Client: A loop phenylalanine, lying beside a helix that bears two tyrosines, stands out on my target, the endodeoxyribonuclease RusA from unclassified Ackermannviridae.

The target sequence is: MITVDLPFRLPGANEYTNACRRNRFAGGKVKSDYTQAVALYFRGLPPVTEPVKIRFIWHERTRRRDKDNVAFGKKFILDGMQSAGFLPNDNNRWVVGFEDCFVYDGRDGVEIEIIEKMEE

My starting minibinder, with two helices and 70 residues, is: NPEESLEYLRRQMQKLIESQYERLRRLMRAAKNGEKRRKKALKELIEFLKSIVKVFKFMLQDYFEEEENQ

Predicted structure:
Amino acid sequence: MITVDLPFRLPGANEYTNACRRNRFAGGKVKSDYTQAVALYFRGLPPVTEPVKIRFIWHERTRRRDKDNVAFGKKFILDGMQSAGFLPNDNNRWVVGFEDCFVYDGRDGVEIEIIEKMEE
Amino acid sequence: NPEESLEYLRRQMQKLIESQYERLRRLMRAAKNGEKRRKKALKELIEFLKSIVKVFKFMLQDYFEEEENQ
């Protein structure tokens, strides 16, 4: 099992949608900037060689953001994993499932657990 | 509490620098020593530094957003 901790908040669905509505470049910049920031934490790790389940432990300061809005941050994490060469692709061959846990402990961030699936 | 939030920010920035220090050293050595690969090594070093700056930016944004909400 591989664990990576991101010590910053990822954009939610509403934030990303609003950036895209502002103009065609704002959405692209949000995507590129967060992809690069996430990739930093995965670059240099050995690439996965088996299908994985990915567990996300979302740390939020309040319950104001709905869970699906918060979990939109998966987009940037998957993009960053691929950009870093850690995850070959986010299709069904490589990603067998997701788990989302939410912790309200006054901090922004996400703990990412990569669990290689056994043959069973 | 402002002191606790600032200390958390400081610790996370320190952790990032520490976690990336060996990678920085490797990239700097590659940029110095690899003449036919020097351009690639320099591009990688620049992108690495840009990524670190983006993470710092996001941590600071989170910190200032918390301050505004109090």

Consultant: That is the target's Phe8, and the binder's second helix lies across it. Every structure and effect here is computed by a model of the interface, not measured.

Client: In helix 2, the binder's Glu47 has no stable contact, while Lys54 rests against target Asp33 and Gln36, forming a salt bridge with the aspartate. Is p.Glu47Asp/p.Lys54Arg harmful or helpful to the complex?

Consultant: Roughly neutral in the prediction, so the start remains the working design. Arg54 keeps those contacts and adds a hydrogen bond to Gln36, while Asp47 stays unengaged. Both swaps conserve charge, which may be why little changes.

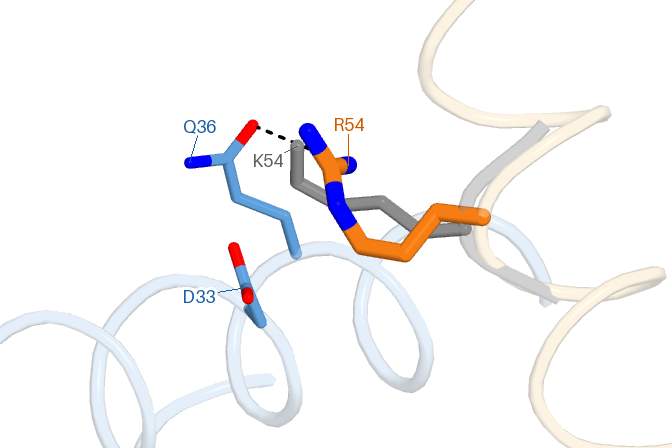
The p.Lys54Arg swap beside target Asp33 and Gln36, with the old side chain gray, the new one orange and target residues blue. Dashes in these pictures mark polar contacts in a single prediction; the text follows the consensus of the predictions, so the two can differ.

Client: Binder Phe58 nestles among target Phe8, Asp33, Tyr34 and Ala37, and nearby Gln61 grazes Tyr34. Is binding lost with p.Phe58Gly/p.Gln61Asn?

Consultant: Yes, predicted binding declines sharply. The variant has no reliably placed complex, so its contacts are unknown. Glycine removes the ring and tends to loosen helices, making it the likelier cause, though the swaps come together.

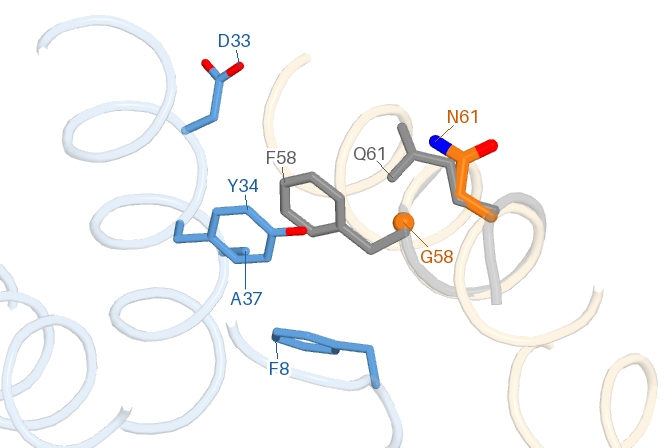
The p.Phe58Gly/p.Gln61Asn variant laid onto the earlier pose, with target Phe8, Asp33, Tyr34 and Ala37.

Client: Binder Tyr8, in helix 1, leans on target Arg107, and Phe48, in helix 2, on Leu40. If we make p.Tyr8Gln/p.Phe48Met, do we lose affinity?

Consultant: No, we are predicted to gain it, and this becomes the working design. Gln8 has no lasting contact and Met48 only brushes Leu40, so the contacts don't explain the gain.

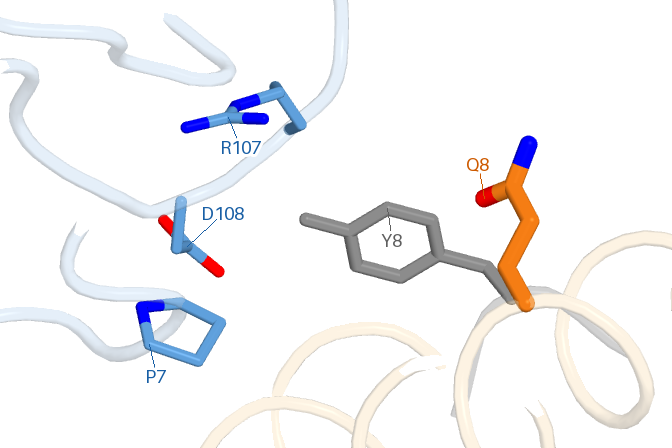
The p.Tyr8Gln swap near target Pro7, Arg107 and Asp108.

Client: Binder Gln12 touches target Pro7, and Val55 sits among Phe8, Ala37 and Tyr41. Which binds more strongly, p.Gln12Met/p.Val55Ile or the working design?

Consultant: The working design, by prediction. Met12 still meets Pro7, and Ile55 extends its contacts to Leu40, but binder Leu16 and Ile52 lose that leucine. The larger side chain may crowd a space that valine already fills.

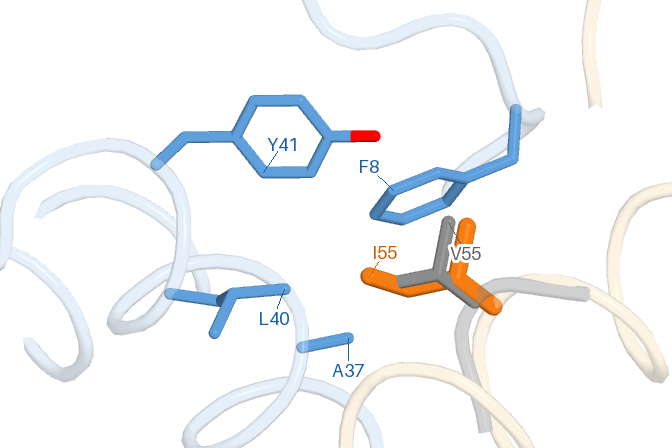
The p.Val55Ile swap among target Phe8, Ala37, Leu40 and Tyr41.

Client: In helix 1, binder Arg23 lies against target Arg43 despite their like charges. Late in helix 2, Glu66 packs and pairs with target Arg61. What does p.Arg23Leu/p.Glu66Asp do to affinity?

Consultant: It lowers predicted affinity, so neither swap stays. Leu23 still touches Arg43, without the repulsion, and Asp66 retains the salt bridge. The contacts offer no clear reason for the drop.

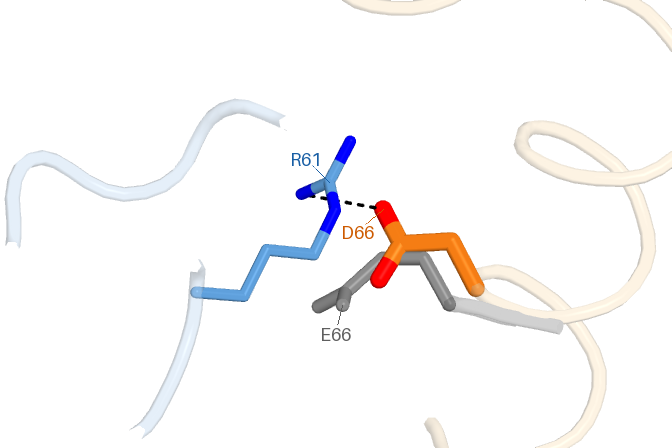
The p.Glu66Asp swap beside target Arg61.

Client: Binder Lys15, in helix 1, has no regular partner, and Glu66 still pairs with target Arg61. Would p.Lys15Arg/p.Glu66Ala help or harm?

Consultant: It is predicted to help, and both swaps join the working design. Arg15 remains free, and Ala66 touches Arg61 without a salt bridge. That bridge seems dispensable, and alanine suits a helix, but neither swap can be credited alone.

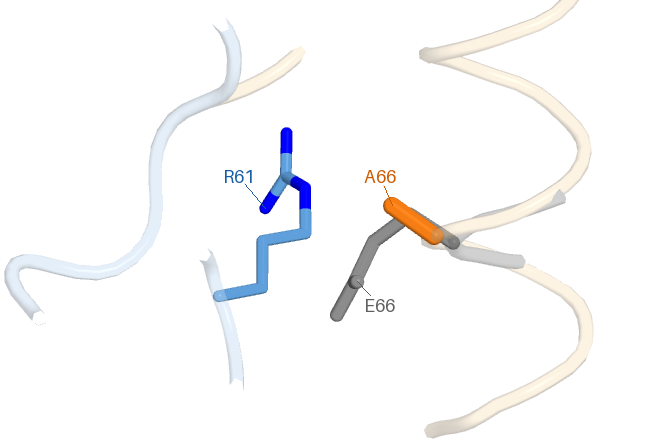
The p.Glu66Ala swap beside target Arg61.

Client: Binder Phe58 occupies its site between target Phe8 and Tyr34, and neighboring Met59 covers Pro7. Does p.Phe58Tyr/p.Met59Leu cost any binding?

Consultant: Yes, modelled binding declines, and we keep the working design. Tyr58 loses Asp33, Leu59 meets Phe8 as well as Pro7, and binder Asp62 no longer packs against Arg9. The added hydroxyl or the branched chain may disturb a close fit.

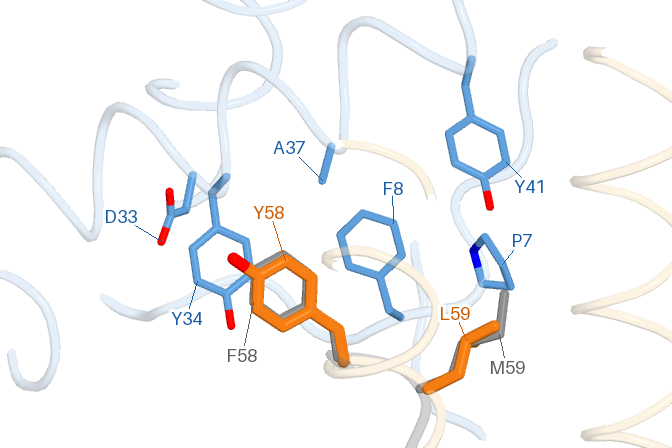
The p.Phe58Tyr/p.Met59Leu swaps with target Pro7, Phe8, Asp33, Tyr34, Ala37 and Tyr41.

Client: Binder Asp62 hydrogen-bonds to the backbone of target Arg9 and lies against both Arg9 and the like-charged Asp108. Glu65 forms a salt bridge with Arg9. Would we sacrifice affinity with p.Asp62Phe/p.Glu65Leu?

Consultant: Yes, predicted affinity falls steeply, so the variant is dropped. Phe62 touches Arg9 without the hydrogen bond, and Leu65 has no stable contact. This stretch of loop probably needs a polar partner, which neither hydrophobic side chain supplies.

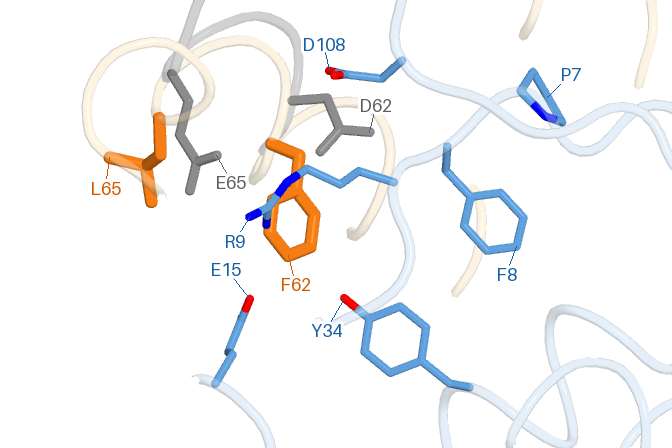
The p.Asp62Phe/p.Glu65Leu swaps near target Phe8, Arg9, Tyr34 and Asp108.

Client: Binder Arg23 still faces target Arg43, and Met59 rests on Pro7. How does p.Arg23Glu/p.Met59Glu rank against the working design?

Consultant: The working design is predicted to bind far more strongly, and the variant's placement is too uncertain to give contacts. Glu23 could in principle pair with Arg43, but Glu59 would put a charge on a hydrophobic patch near Asp108, a plausible cause.

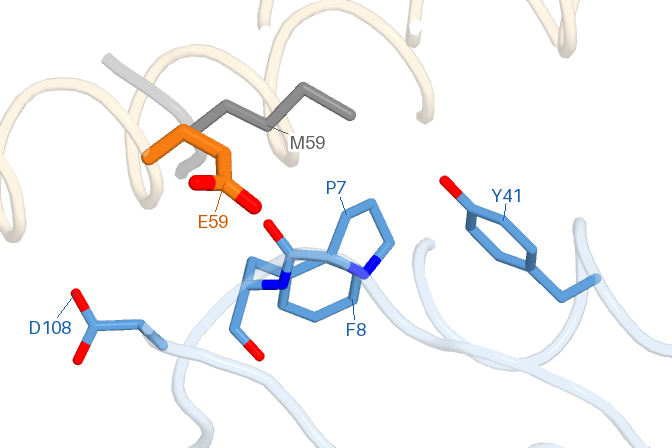
The p.Met59Glu swap laid onto the earlier pose, with target Pro7, Phe8, Tyr41 and Asp108.

Client: Binder Lys54 has its salt bridge to target Asp33 and touches Gln36, while Asn69, near the C-terminus, has no settled contact. How does p.Lys54Ile/p.Asn69Asp affect affinity?

Consultant: It raises predicted affinity, giving a new working design. Ile54 gives up the bridge but still packs against both residues, and Asp69 forms salt bridges with target Arg61 and Arg64. An acid suits that basic loop, though isoleucine may contribute too.

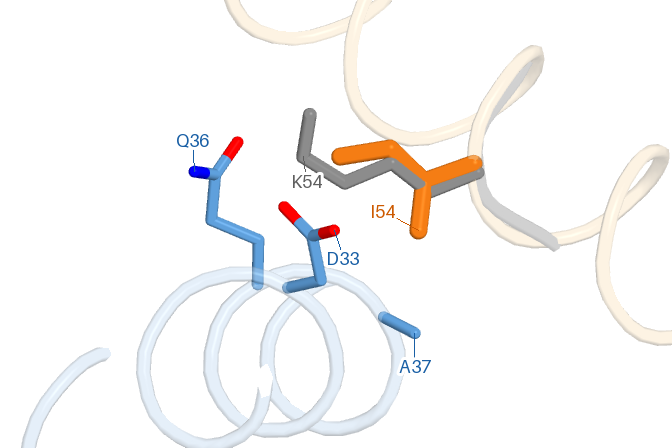
The p.Lys54Ile swap beside target Asp33, Gln36 and Ala37.

Client: Binder Met59 lies on target Pro7, and Glu65 now only skims Arg9 and Arg61. Is p.Met59Ile/p.Glu65Asp good or bad for the complex?

Consultant: Harmful in the prediction, so we leave it out. Ile59 hardly reaches Pro7, Asp65 only skims Arg61, and binder Leu16 loses Tyr41. Isoleucine may lack the reach and flexibility that let methionine cover the proline.

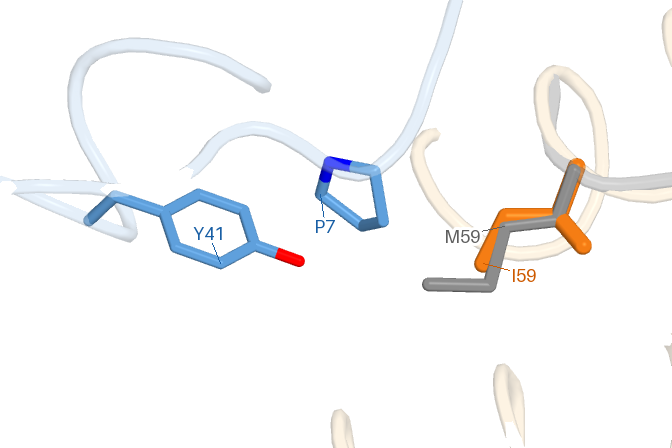
The p.Met59Ile swap near target Pro7 and Tyr41.

Client: Neither binder Met28, in helix 1, nor Glu35, early in helix 2, has a persistent target contact. Is binding lost with p.Met28Lys/p.Glu35Pro?

Consultant: Yes, predicted binding declines greatly, and the working design stands. Neither new residue engages the target, yet distant Asp62 loses its packing against Arg9. The effect is probably indirect: proline can distort a helix, and lysine may upset packing within the binder.

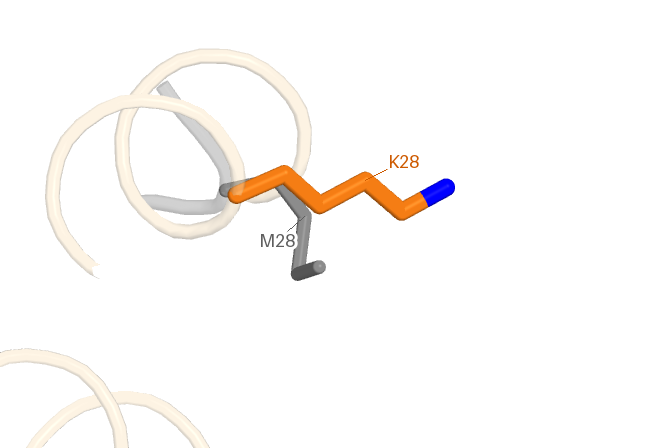
The p.Met28Lys swap, with no target residue close enough to be drawn.

Client: In helix 1, binder Ser19 has no consistent partner, and Arg23 leans on target Arg43. If we make p.Ser19Val/p.Arg23Leu, do we lose affinity?

Consultant: Yes, computed affinity falls a long way, so both swaps are discarded. Val19 stays unengaged and Leu23 scarcely meets Arg43, although binder Glu44 gains a backbone hydrogen bond with that arginine. Every variant replacing Arg23 fares worse, hinting that its long side chain is useful, but each carries another swap.

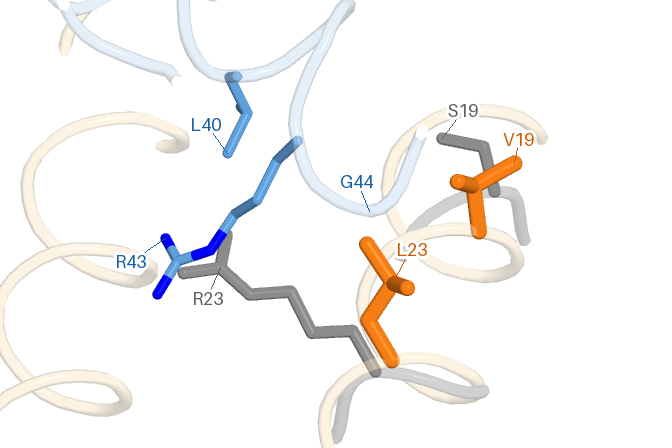
The p.Ser19Val/p.Arg23Leu swaps near target Leu40, Arg43 and Gly44.

Client: Binder Met59 touches target Pro7, and Ala66 touches Arg61. Between p.Met59Ile/p.Ala66Tyr and the working design, which is stronger?

Consultant: The working design, by a wide predicted margin. Ile59 again nearly loses Pro7. Tyr66 lies against Arg61, but binder Asp69 loses its salt bridge to that arginine, so the bulky ring may be getting in the way.

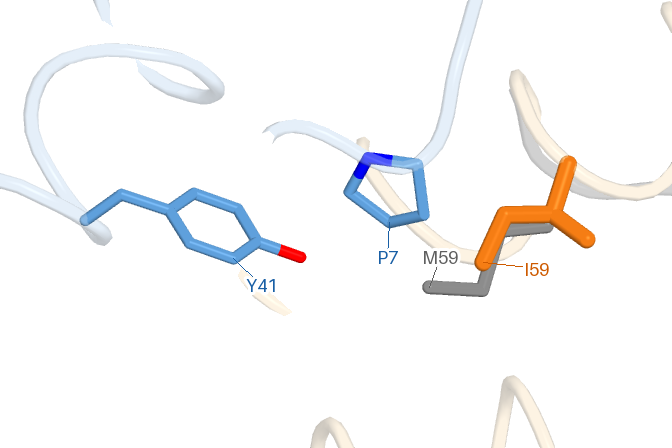
The p.Met59Ile swap with target Pro7 and Tyr41.

Client: Binder Met48 brushes target Leu40, while Asp62 bonds to the Arg9 backbone and packs against Arg9 and Asp108. What does p.Met48Phe/p.Asp62Ser do to affinity?

Consultant: It lowers predicted affinity substantially and is not kept. Phe48 restores the Leu40 packing, and binder Ser51 gains a hydrogen bond to Gln36. Ser62 keeps the backbone bond and touches Asp108, but stops packing against Arg9. Aspartate's charge may matter beside that arginine, though reversing the earlier swap at 48 could also cost something.

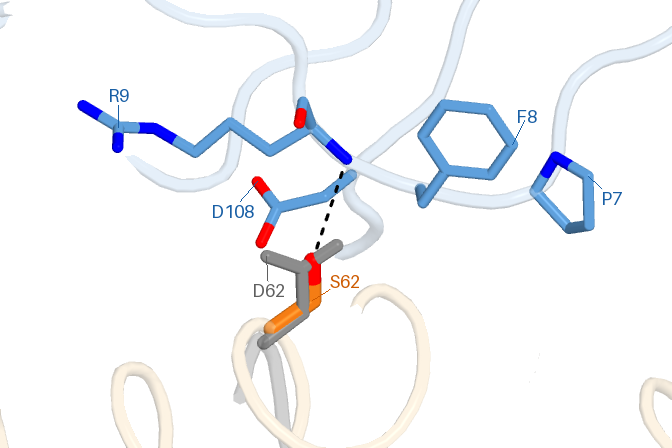
The p.Asp62Ser swap near target Pro7, Phe8, Arg9 and Asp108.

Client: Binder Gln20, in helix 1, rests on target Leu40, and Glu47 now grazes Gln36. Is p.Gln20Arg/p.Glu47Ile harmful or helpful?

Consultant: It is predicted to be harmful, so the working design stays. Arg20 still touches Leu40 and adds a hydrogen bond to its backbone, while Ile47 has no stable contact. Another positive charge near target Arg43, or an exposed hydrophobic side chain, might outweigh that bond.

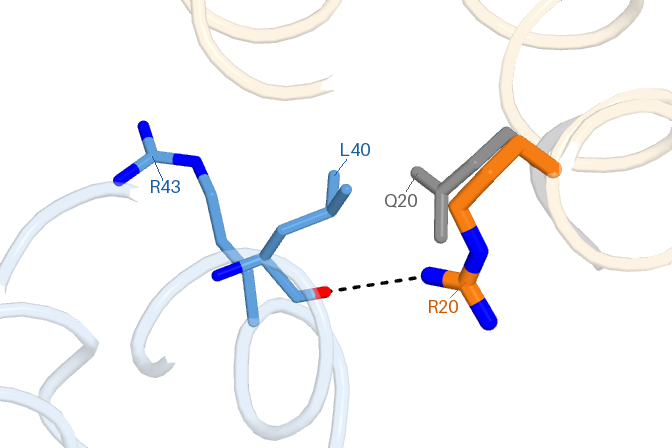
The p.Gln20Arg swap beside target Leu40 and Arg43.

Client: Binder Val55 and Phe58 share target Phe8 and Ala37, with Val55 also on Tyr41 and Phe58 on Asp33 and Tyr34. Do we lose binding with p.Val55Leu/p.Phe58Tyr?

Consultant: Yes, the prediction shows a large decline, so neither is adopted. The binder shifts: Leu55 trades Tyr41 for Tyr34, and Tyr58 leaves Phe8 and Ala37 for Val30, hydrogen-bonding to Asp33. Binder Gln12 and Ser19 gain hydrogen bonds, but Leu16 loses Tyr41, Ile54 loses Gln36 and Met59 loses Pro7. The enlarged pair probably no longer fits the original site.

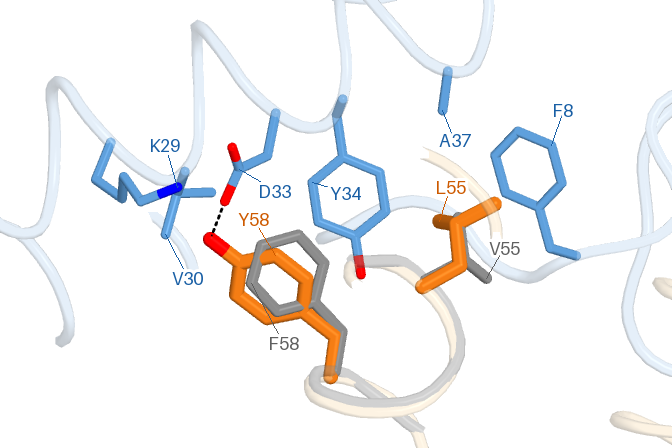
The p.Val55Leu/p.Phe58Tyr swaps, with the old binder laid onto the new pose, near target Phe8, Val30, Asp33, Tyr34 and Ala37.

Client: Binder Ile54 lies against target Asp33 and Gln36, and Ala66 against Arg61. Would p.Ile54Leu/p.Ala66Ser cost affinity?

Consultant: No, predicted affinity is about the same, and the working design is unchanged. Both new residues keep those contacts, and binder Ser51 gains a hydrogen bond to Gln36. Similar size and character probably make the swaps tolerable.

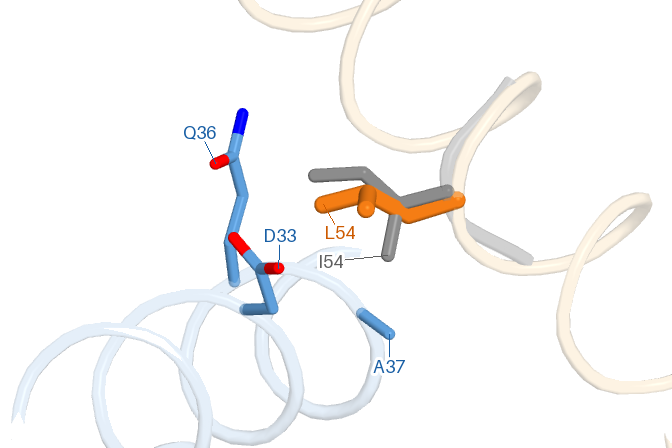
The p.Ile54Leu swap beside target Asp33, Gln36 and Ala37.

Client: Which design is best overall?

Consultant: The one carrying p.Tyr8Gln/p.Lys15Arg/p.Phe48Met/p.Lys54Ile/p.Glu66Ala/p.Asn69Asp. It is predicted to bind far better than the start, with a confidently modelled interface in which binder Lys57 now pairs with target Asp33.

Its sequence is: NPEESLEQLRRQMQRLIESQYERLRRLMRAAKNGEKRRKKALKELIEMLKSIVIVFKFMLQDYFEAEEDQ

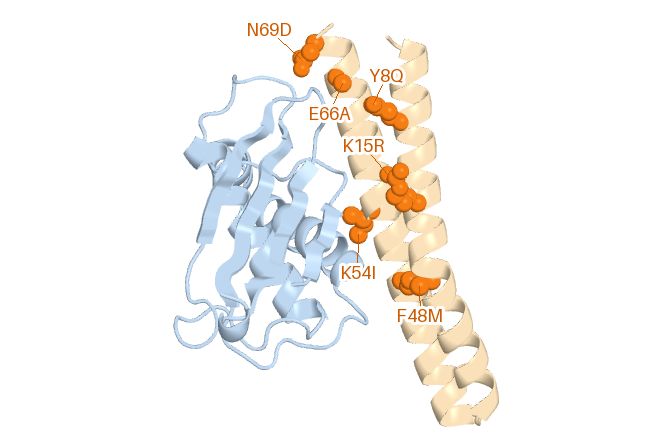
The whole final complex, with the target pale blue, the binder pale orange and side chains that differ from the start as orange spheres.

Client: So what does this target want from a binder?

Consultant: The swaps come in pairs, so single-position preferences are inferences. The predictions favor a closely fitted hydrophobic center on the binder: compact Val55 against target Phe8, Ala37 and Tyr41, aromatic Phe58 between Phe8 and Tyr34, and flexible Met59 over Pro7. Helix 1 supports it with Leu16 on Tyr41, Gln20 on Leu40 and Arg23 on Arg43.

Beyond the center, they favor acids facing the target's loop arginines: Asp62 at Arg9, and Asp69 at Arg61 and Arg64. Binder position 66 does best with a small side chain, alanine or serine, and position 54 accepts isoleucine or leucine without needing a salt bridge.

They disfavor extra bulk at 55, 58 or 66, glycine at 58, branching or charge at 59, loss of the aspartate at 62, and proline within a helix. An added hydrogen bond is no reason by itself to expect tighter binding, especially if the central packing moves.